User: What chemical problem does this site on PilZ, a pilus assembly protein from Caulobacter, pose for an antibody Fv?

Target: MQNPGKVLCGVFAWDCIVRDQSDTGLRIQMLSSATPPGGFQLVDLATGYAHDVRVIWQKDRELGLRIIRSHDLRGLAPAALQTAKRIWQAGQGRVSAS

Starting Fv: VH: EVQLQESGPSLVKPSQTLSLTCSVTGDSIESDYWSWIRKFPGNKLEYMGYINSSHNTYYHPSLKSRISITRDTSKNQHYLQLSSVTTEDTATYYCANNAGDYWGEGTLVTVSA VL: DIVLTQSPATLSVTPGDSVSLSCRASQSVSGFLHWYQQKSHESPRLLIKYADERASGIPSRFSGSGSGTDFTLSINSVETEDFGMYFCQQDFFLPYTFGGGTKLEIK

Computed backbone of the complex, before any changes:
């Protein structure tokens, strides 16, 4: 799979590609040399889900992740998910001509 | 079962370098990040930094000029070096995995003339 | 840096009492808030991870709740082995930070 994603780390949002997903795991590729910490929130811009994840392994720019929990951003989102929801909504606007 | 054990000197003189080793035994499958944490007198905990399998590190900003975390994968060991120590570095030092399920027993390091 | 403020600083109870310990973060840490117990001369022991998930082997009398900035550790019917220090810890923002702790002691 080739879903565009964002790694949320503090105030930063780093670009990535979601390469694989299973029930319990994700494999992503970072689009920059930024090194995420051992745990972060991943926004899948295609599905509208945010995943709380823990890094299992890293090789070059590729990360293997364990899914801790998933949050559906497509409806009402609690206050704790507002940043993730804003990031997803901004990605949905990328097809506009502006 | 994963076990972590810190080792190194218990007494270090001011201005010297504190050097500690974390030895990991058993199957370690949950985390590729290894952390150092210290507990000061008075029960204050400070996260010092981590190293991952690609040798990328993070250091607490207050320590960045004095700290080094390295690893030897063949020995399954991680190392902490803290240079130019003062009595304010007296603490119990722990190593831990990324998830926090496994901690070493801790080693008290006293910095005293 | 994210400041985690734990209250109360000391909580004196008798075995059998039920208690709640508070941890408040200076900014939202989402669900990346964990609780540790530390008894004298022991290493920290992970009790609750991700706000509300008990770690392996932790008795059901321990539970956690909260999200964002306000988090609670609850102990239903305190047992004698529960006395000691309790710390919250966040790992959403670097540097990772710990709360100042709550001492649970016998009345």
């Amino acid at each position: 799979m080739q879903n565009p994603g964002k790694v949320l780390c503090g105030v930063f949002a780093w670009d990535c590609i979601v390469r694989d997903q299973s029930d319990t795991g994700l494999r992503i590729q970072m689009l920059s040399s930024a090194t995420p910490p051992g745990g972060f929130q991943l926004v899948d811009l295609a599905t509208g889900y945010a995943h709380d994840v823990r890094v299992i392994w890293q090789k070059d720019r590729e990360l293997g992740l364990r899914i801790i929990r998933s949050h559906d951003l497509r409806g009402l989102a609690p206050a704790a998910l507002q940043t993730a929801k804003r990031i997803w909504q901004a990605g949905q606007g990328r097809v506009s001509a502006s | 079962e994963v076990q972590l054990q810190e080792s190194g000197p218990s007494l270090v003189k001011p201005s010297q370098t504190l050097s500690l080793t974390c030895s990991v035994t058993g199957d370690s499958i949950e985390s590729d990040y290894w952390s150092w944490i210290r507990k000061f007198p008075g029960n204050k905990l400070e996260y010092m930094g981590y190293i991952n399998s690609s040798h990328n590190t993070y250091y607490h900003p207050s320590l960045k000029s004095r700290i080094s975390i390295t690893r030897d994968t063949s020995k399954n060991q991680h190392y902490l070096q803290l240079s130019s120590v003062t009595t304010e570095d007296t603490a119990t030092y722990y190593c831990a995995n990324n998830a926090g399920d496994y901690w070493g027993e801790g080693t008290l390091v006293t910095v005293s003339a | 840096d994210i400041v985690l403020t734990q209250s109360p600083a000391t909580l004196s109870v008798t075995p059998g009492d039920s208690v709640s310990l508070s941890c408040r973060a200076s900014q939202s840490v989402s669900g990346f808030l964990h609780w540790y117990q530390q008894k004298s001369h022991e290493s920290p022991r992970l009790l609750i991870k991700y706000a509300d998930e008990r770690a392996s082997g932790i008795p059901s009398r321990f539970s956690g709740s909260g999200s964002g900035t306000d988090f609670t550790l609850s102990i239903n019917s305190v047992e004698t082995e529960d006395f000691g220090m309790y710390f919250c810890q966040q790992d959403f923002f670097l540097p990772y930070t710990f709360g100042g702790g709550t001492k649970l002691e016998i009345k």

Expert: The site mixes charged strands with a loop of prolines and glycines. The strands present Arg54, Arg66, Arg69 and Asp52 among hydrophobic side chains, while the loop from Pro36 to Gly38 offers small surfaces and backbone groups. A binder must make up for the water it strips from both. Every structure and effect here is predicted, and none rests on binding measurements.

Numbering is sequential along each chain. Each candidate is compared with the template, the best design so far.

User: What's the binding verdict on VL F32H?

Expert: Unfavorable, with much weaker binding predicted. In the template, VL Phe32 in CDR-L1 rests against target Gly39, Phe40 and Asp52. With histidine, the complex cannot be placed reliably. A smaller, more polar ring probably covers this patch less well.

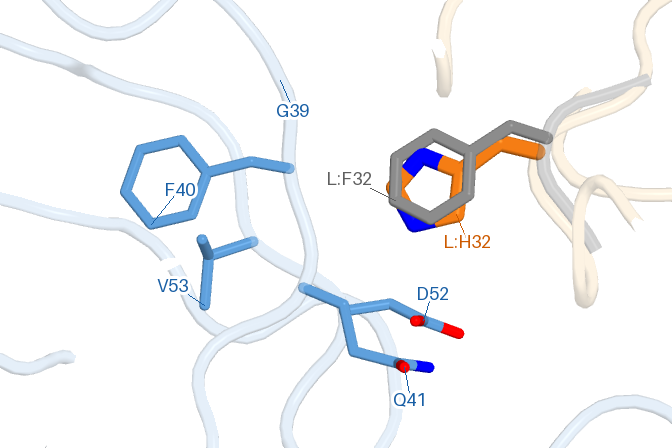
VL F32H beside target Gly39, Phe40 and Asp52, with the old side chain gray, the new one orange and target residues blue. Each close-up shows one of several predicted models, with close polar atoms joined by dashes; the description keeps to bonds found in a majority of the models.

User: Does VL D91H leave the target bound more firmly than the template does?

Expert: No, far less firmly in the prediction. VL Asp91 in CDR-L3 forms a salt bridge with target Arg54, and the histidine candidate has no dependable binding geometry. Histidine cannot supply the negative charge, which likely leaves the arginine poorly compensated.

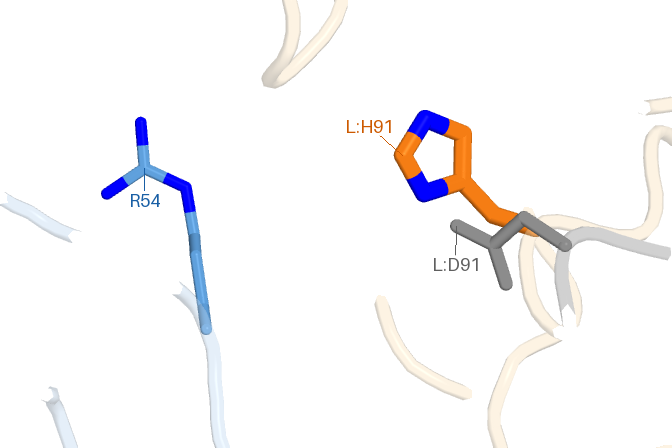
VL D91H with target Arg54.

User: Report the expected outcome of VL Y50W.

Expert: Binding is likely impaired relative to the template. VL Tyr50 in CDR-L2 hydrogen-bonds to target Arg54, lies against Ile68 and makes a backbone hydrogen bond to Arg69. Tryptophan leaves the arrangement uncertain. It is bulkier and lacks the hydroxyl, and either could matter.

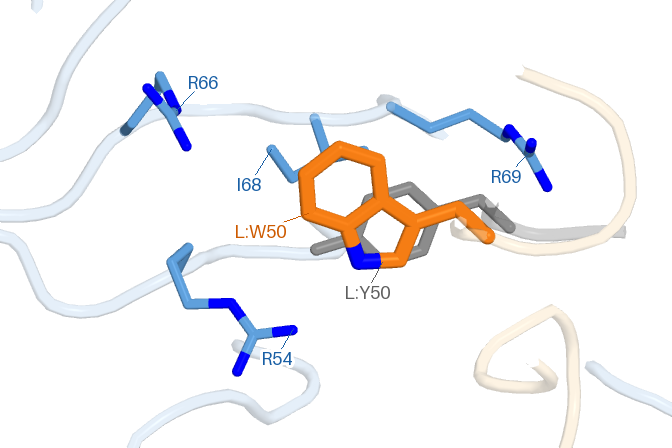
VL Y50W among target Arg54, Arg66, Ile68 and Arg69.

User: What verdict would you give VL F32M?

Expert: Unfavorable; predicted binding goes down sharply. No trustworthy complex emerges to show what replaces the ring's contacts with target Gly39, Phe40 and Asp52. Methionine is hydrophobic but flexible, so a flat, rigid shape seems to matter too.

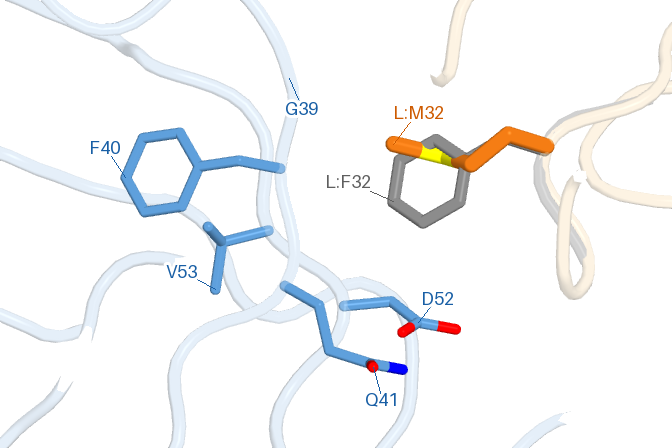
VL F32M, overlaid on the template's pose, near target Gly39, Phe40 and Asp52.

User: Say whether VL G31S hurts or helps binding.

Expert: It is predicted to help, and this candidate becomes the template. VL Gly31 in CDR-L1 has no lasting contact with the target, whereas serine hydrogen-bonds to target Asp52. A small hydroxyl suits a carboxylate, and the new bond plausibly explains the gain.

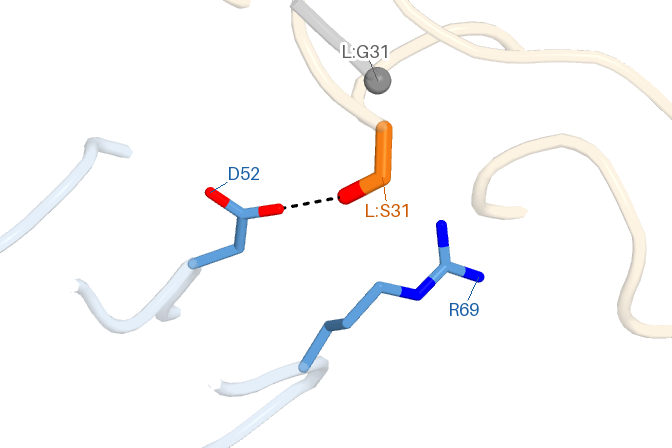
VL G31S with target Asp52 and Arg69.

User: What's the verdict on VL Y50F?

Expert: Unfavorable, with much weaker binding expected. Phenylalanine retains the ring that meets target Ile68 but removes the hydroxyl available to Arg54, and the docking becomes unreliable. Since tryptophan also falls short, tyrosine's precisely placed hydroxyl appears important.

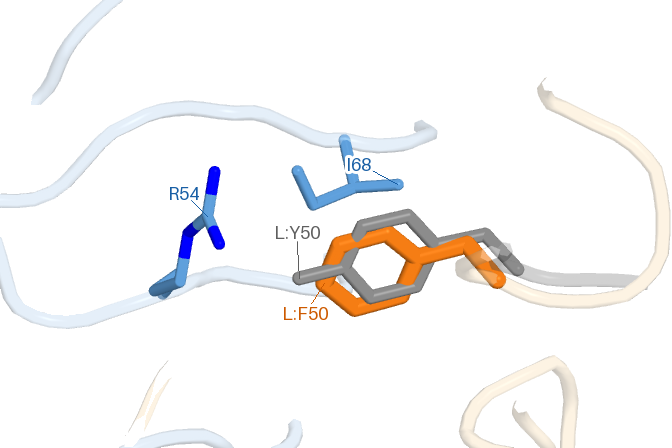
VL Y50F with target Arg54 and Ile68.

User: Is the target held more firmly with VL Y96R?

Expert: No, it is modelled as much less firmly held. VL Tyr96 in CDR-L3 only grazes target Pro37 and Gly38, yet arginine yields no convincing complex. Losing such faint contacts hardly explains this. The long, positive side chain may itself be disruptive.

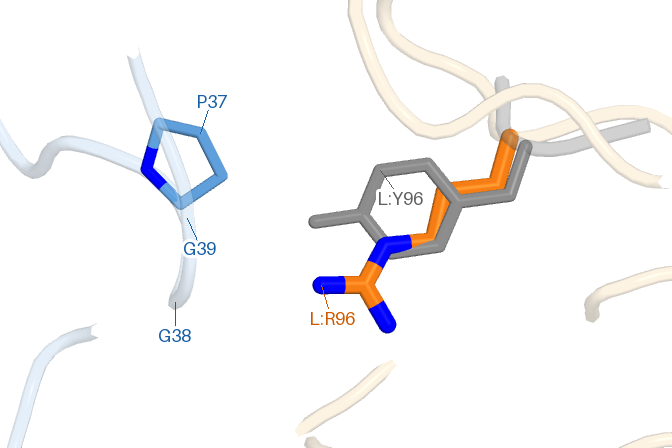
VL Y96R beside target Pro37, Gly38 and Gly39.

User: What outcome is expected for VL S31K?

Expert: Binding is likely greatly impaired. VL Ser31 hydrogen-bonds to target Asp52, and with lysine the binding mode is unresolved. Lysine might seem a natural partner for aspartate, but it may be too long here, and it brings positive charge near target Arg69.

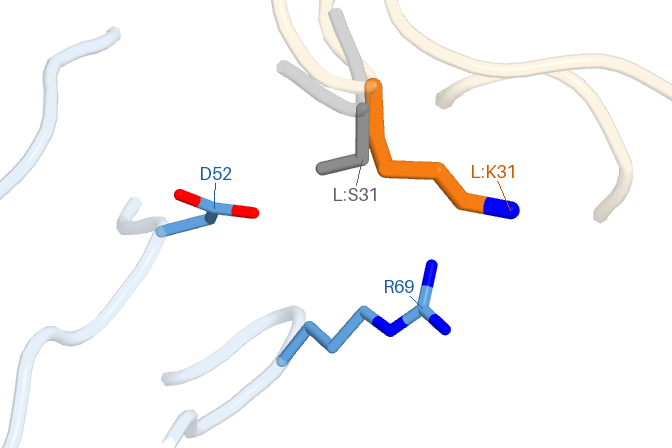
VL S31K with target Asp52 and Arg69.

User: How would you judge VL S28R?

Expert: Unfavorable; computed binding goes down. VL Ser28 in CDR-L1 touches target Ala80, and arginine reaches Ala79 as well. VH Tyr33 and VH Ser53 also gain hydrogen bonds to target Gln58. These added contacts do not explain the decline, though alanine side chains offer nothing to balance a charge.

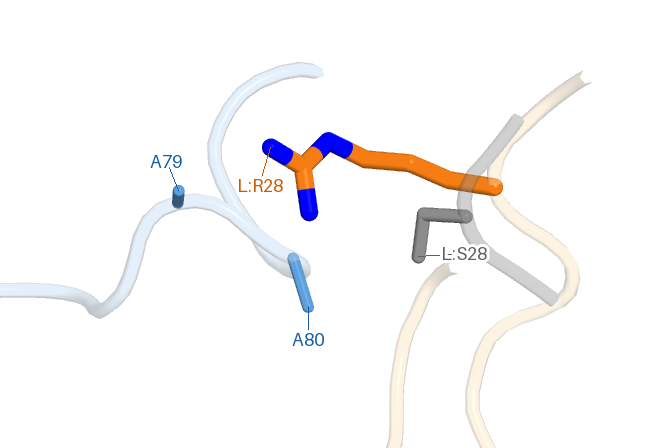
VL S28R beside target Ala79 and Ala80.

User: Does VL F32S hurt or help?

Expert: It hurts badly, by prediction. Serine is too small to replace the ring over target Gly39, Phe40 and Asp52, and no clear placement of the Fv results. As with histidine and methionine, the likely cause is the loss of a broad, flat nonpolar face.

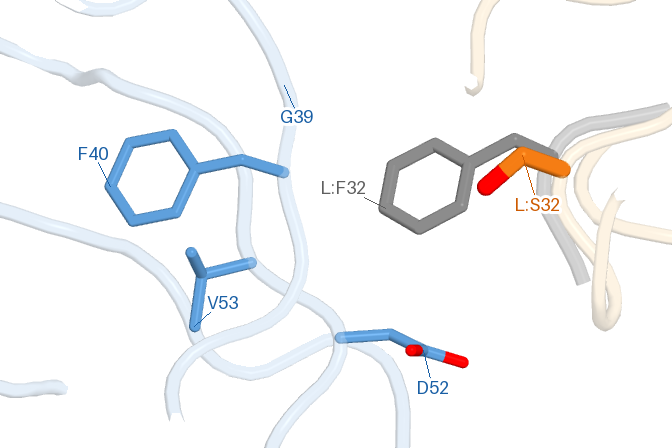
VL F32S, overlaid on the template's pose, near target Gly39, Phe40, Asp52 and Val53.

User: What's the binding verdict on VL D52E?

Expert: Indifferent, with no real change predicted, so the template stays. The binder's own Asp52, in CDR-L2, forms a salt bridge with target Arg69, and glutamate preserves it. The pairing apparently has enough freedom to absorb an extra methylene.

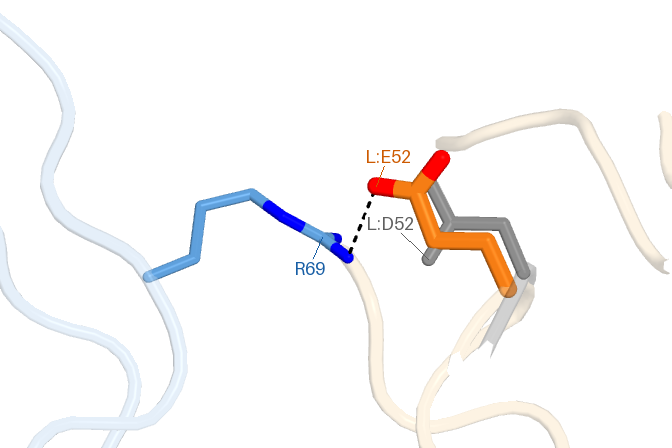
VL D52E with target Arg69.

User: Would VL F92L hold the target more firmly than the template does?

Expert: Yes, more firmly in the prediction, and the edit is carried forward. VL Phe92 in CDR-L3 leans on target Gln41, while leucine meets Phe40 instead. Exchanging a polar neighbor for a hydrophobic one may give the smaller side chain a better fit.

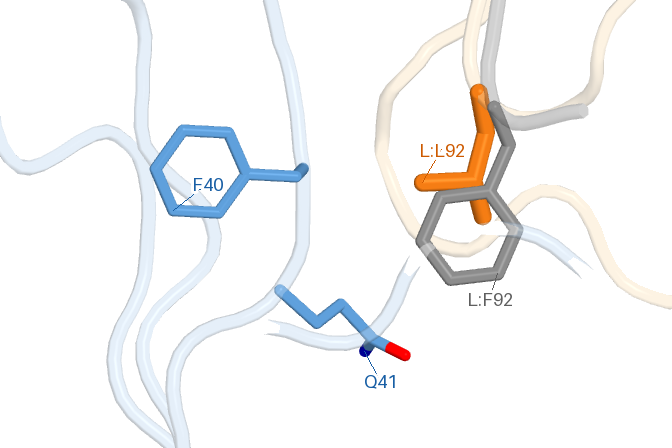
VL F92L with target Phe40 and Gln41.

User: Report the expected outcome of VH S31Y.

Expert: Binding is likely improved, making this the new template. VH Ser31 in CDR-H1 just brushes target Ile56 and Trp57. Tyrosine settles against Trp57 and Lys59, and its backbone hydrogen-bonds to that of Gln58. An aromatic ring suits both an indole and lysine's hydrocarbon stem, which probably helps secure this strand.

Nearby, VH Tyr33 gains packing with target Pro36 and Gln58, and VH Asn52 bonds to Thr35. The gain comes despite lost packing between VL Ser28 and target Ala80, VL Tyr50 and Arg54, and VL Phe93 and Gly10.

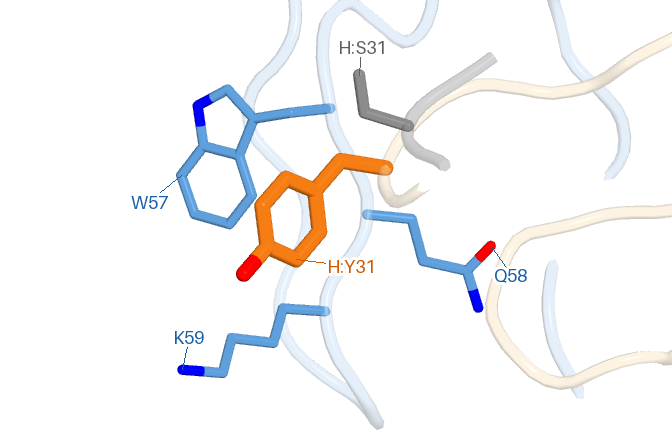
VH S31Y with target Trp57, Gln58 and Lys59.

User: What verdict would you give VH S53T?

Expert: Unfavorable; predicted binding drops steeply. VH Ser53 in CDR-H2 hydrogen-bonds to both the backbone and side chain of target Gln58. Threonine keeps the packing and the bond to that backbone but loses the rest. VH Tyr31 also loses its hold on target Trp57, Gln58 and Lys59, although VL Tyr50 regains packing with Arg54. The added methyl probably crowds a closely fitted corner.

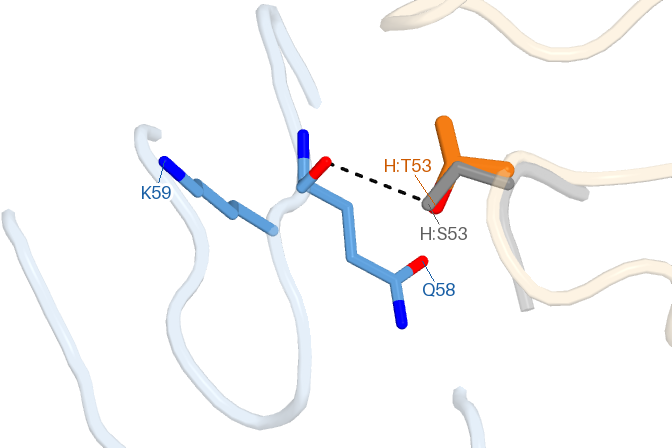
VH S53T with target Gln58 and Lys59.

User: Say whether VL S31R hurts or helps.

Expert: It is expected to hurt greatly. Arginine gives up serine's hydrogen bond to target Asp52 and lies against target Arg69, a like charge. New contacts appear from VL Tyr50, Ser67 and Leu94, but VH Asn98 loses target Gly38 and VH Ser53 loses its backbone bond to Gln58. Together with lysine, this suggests that long cations fit poorly here.

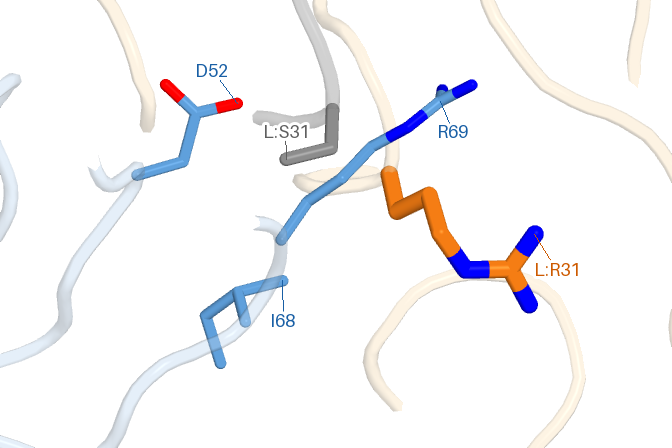
VL S31R among target Asp52, Ile68 and Arg69.

User: What's the verdict on VL F32Q?

Expert: Unfavorable, with far weaker binding computed. In this template, VL Phe32 covers target Val53 as well as Gly39, Phe40 and Asp52. Glutamine leaves the Fv's position in doubt. Like the other replacements, it presumably cannot reproduce the rigid nonpolar face.

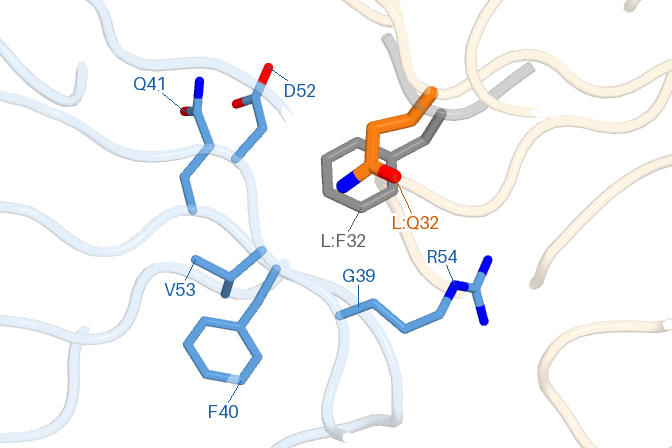
VL F32Q near target Gly39, Phe40, Asp52 and Val53.

User: Does VH Y33F leave the target more firmly bound?

Expert: No, much less firmly, as modelled. VH Tyr33 in CDR-H1 hydrogen-bonds to the backbone of target Pro36. Phenylalanine still meets Pro37, Gly38 and Val55, but loses that bond and the packing with Pro36 and Gln58. VH Asn56 gains packing with target Thr35, while VH Asn52 and Ser53 lose hydrogen bonds to Thr35 and Gln58, respectively. The hydroxyl seems to position the surrounding network.

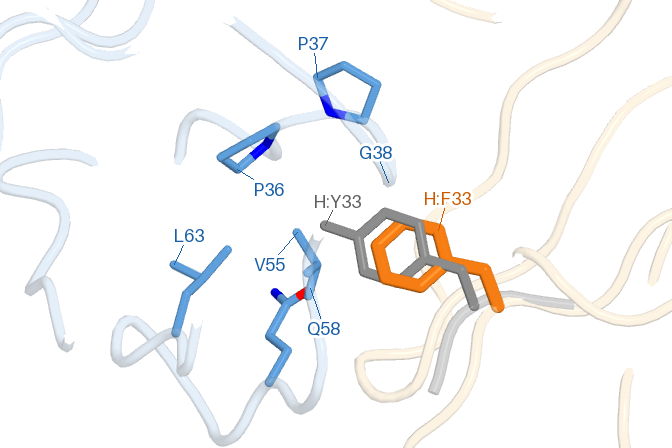
VH Y33F among target Pro36, Pro37, Gly38, Val55 and Gln58.

User: What outcome is expected for VL Y96D?

Expert: Binding is likely comparable, so the template stays. VL Tyr96 skims target Pro37, Gly38 and Gly39, whereas aspartate makes no persistent contact. VH Asn98 also loses its bond to the Gly38 backbone, at no evident cost. The ring appears dispensable, suggesting that arginine's penalty comes from its own charge or length.

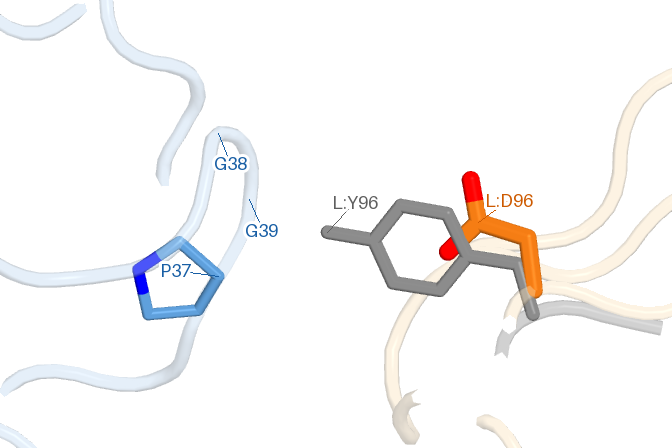
VL Y96D beside target Pro37, Gly38 and Gly39.

User: Which design comes out best overall?

Expert: The one carrying VL G31S, VL F92L and VH S31Y. It is predicted to bind far better than the start, with a confidently modelled interface.

Final Fv: VH: EVQLQESGPSLVKPSQTLSLTCSVTGDSIEYDYWSWIRKFPGNKLEYMGYINSSHNTYYHPSLKSRISITRDTSKNQHYLQLSSVTTEDTATYYCANNAGDYWGEGTLVTVSA VL: DIVLTQSPATLSVTPGDSVSLSCRASQSVSSFLHWYQQKSHESPRLLIKYADERASGIPSRFSGSGSGTDFTLSINSVETEDFGMYFCQQDLFLPYTFGGGTKLEIK

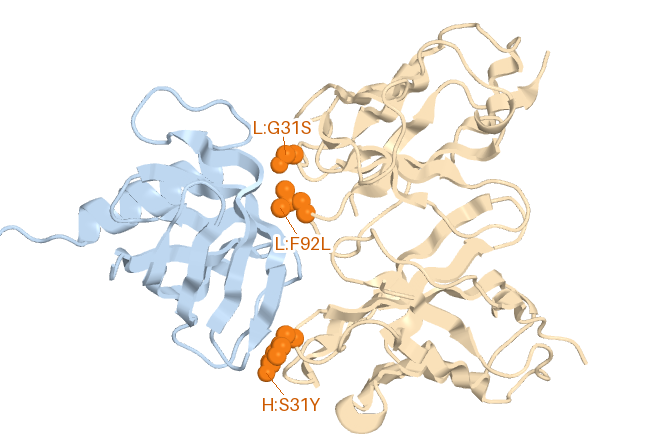
The whole final complex, with the target pale blue, the binder pale orange and the side chains that differ from the start as orange spheres.

User: What does this target want from a binder?

Expert: The predictions favor phenylalanine at VL 32 over target Gly39 and Phe40, with leucine at VL 92 also meeting Phe40. They favor tyrosine, hydroxyl included, at VH 33 for the Pro36 backbone and at VL 50 for Arg54, plus tyrosine at VH 31 against Trp57 and Lys59.

The target's arginines are paired with acids: aspartate at VL 91 for Arg54, and either aspartate or glutamate at VL 52 for Arg69. VL Glu53 pairs with Arg66, though no candidate tests it. Serine is favored at VL 31 for target Asp52 and at VH 53 for Gln58.

The predictions argue against replacing VL Phe32 or Asp91, removing the hydroxyls of VH Tyr33 or VL Tyr50, branching the side chain at VH 53, or placing long positive side chains at VL 28, 31 or 96.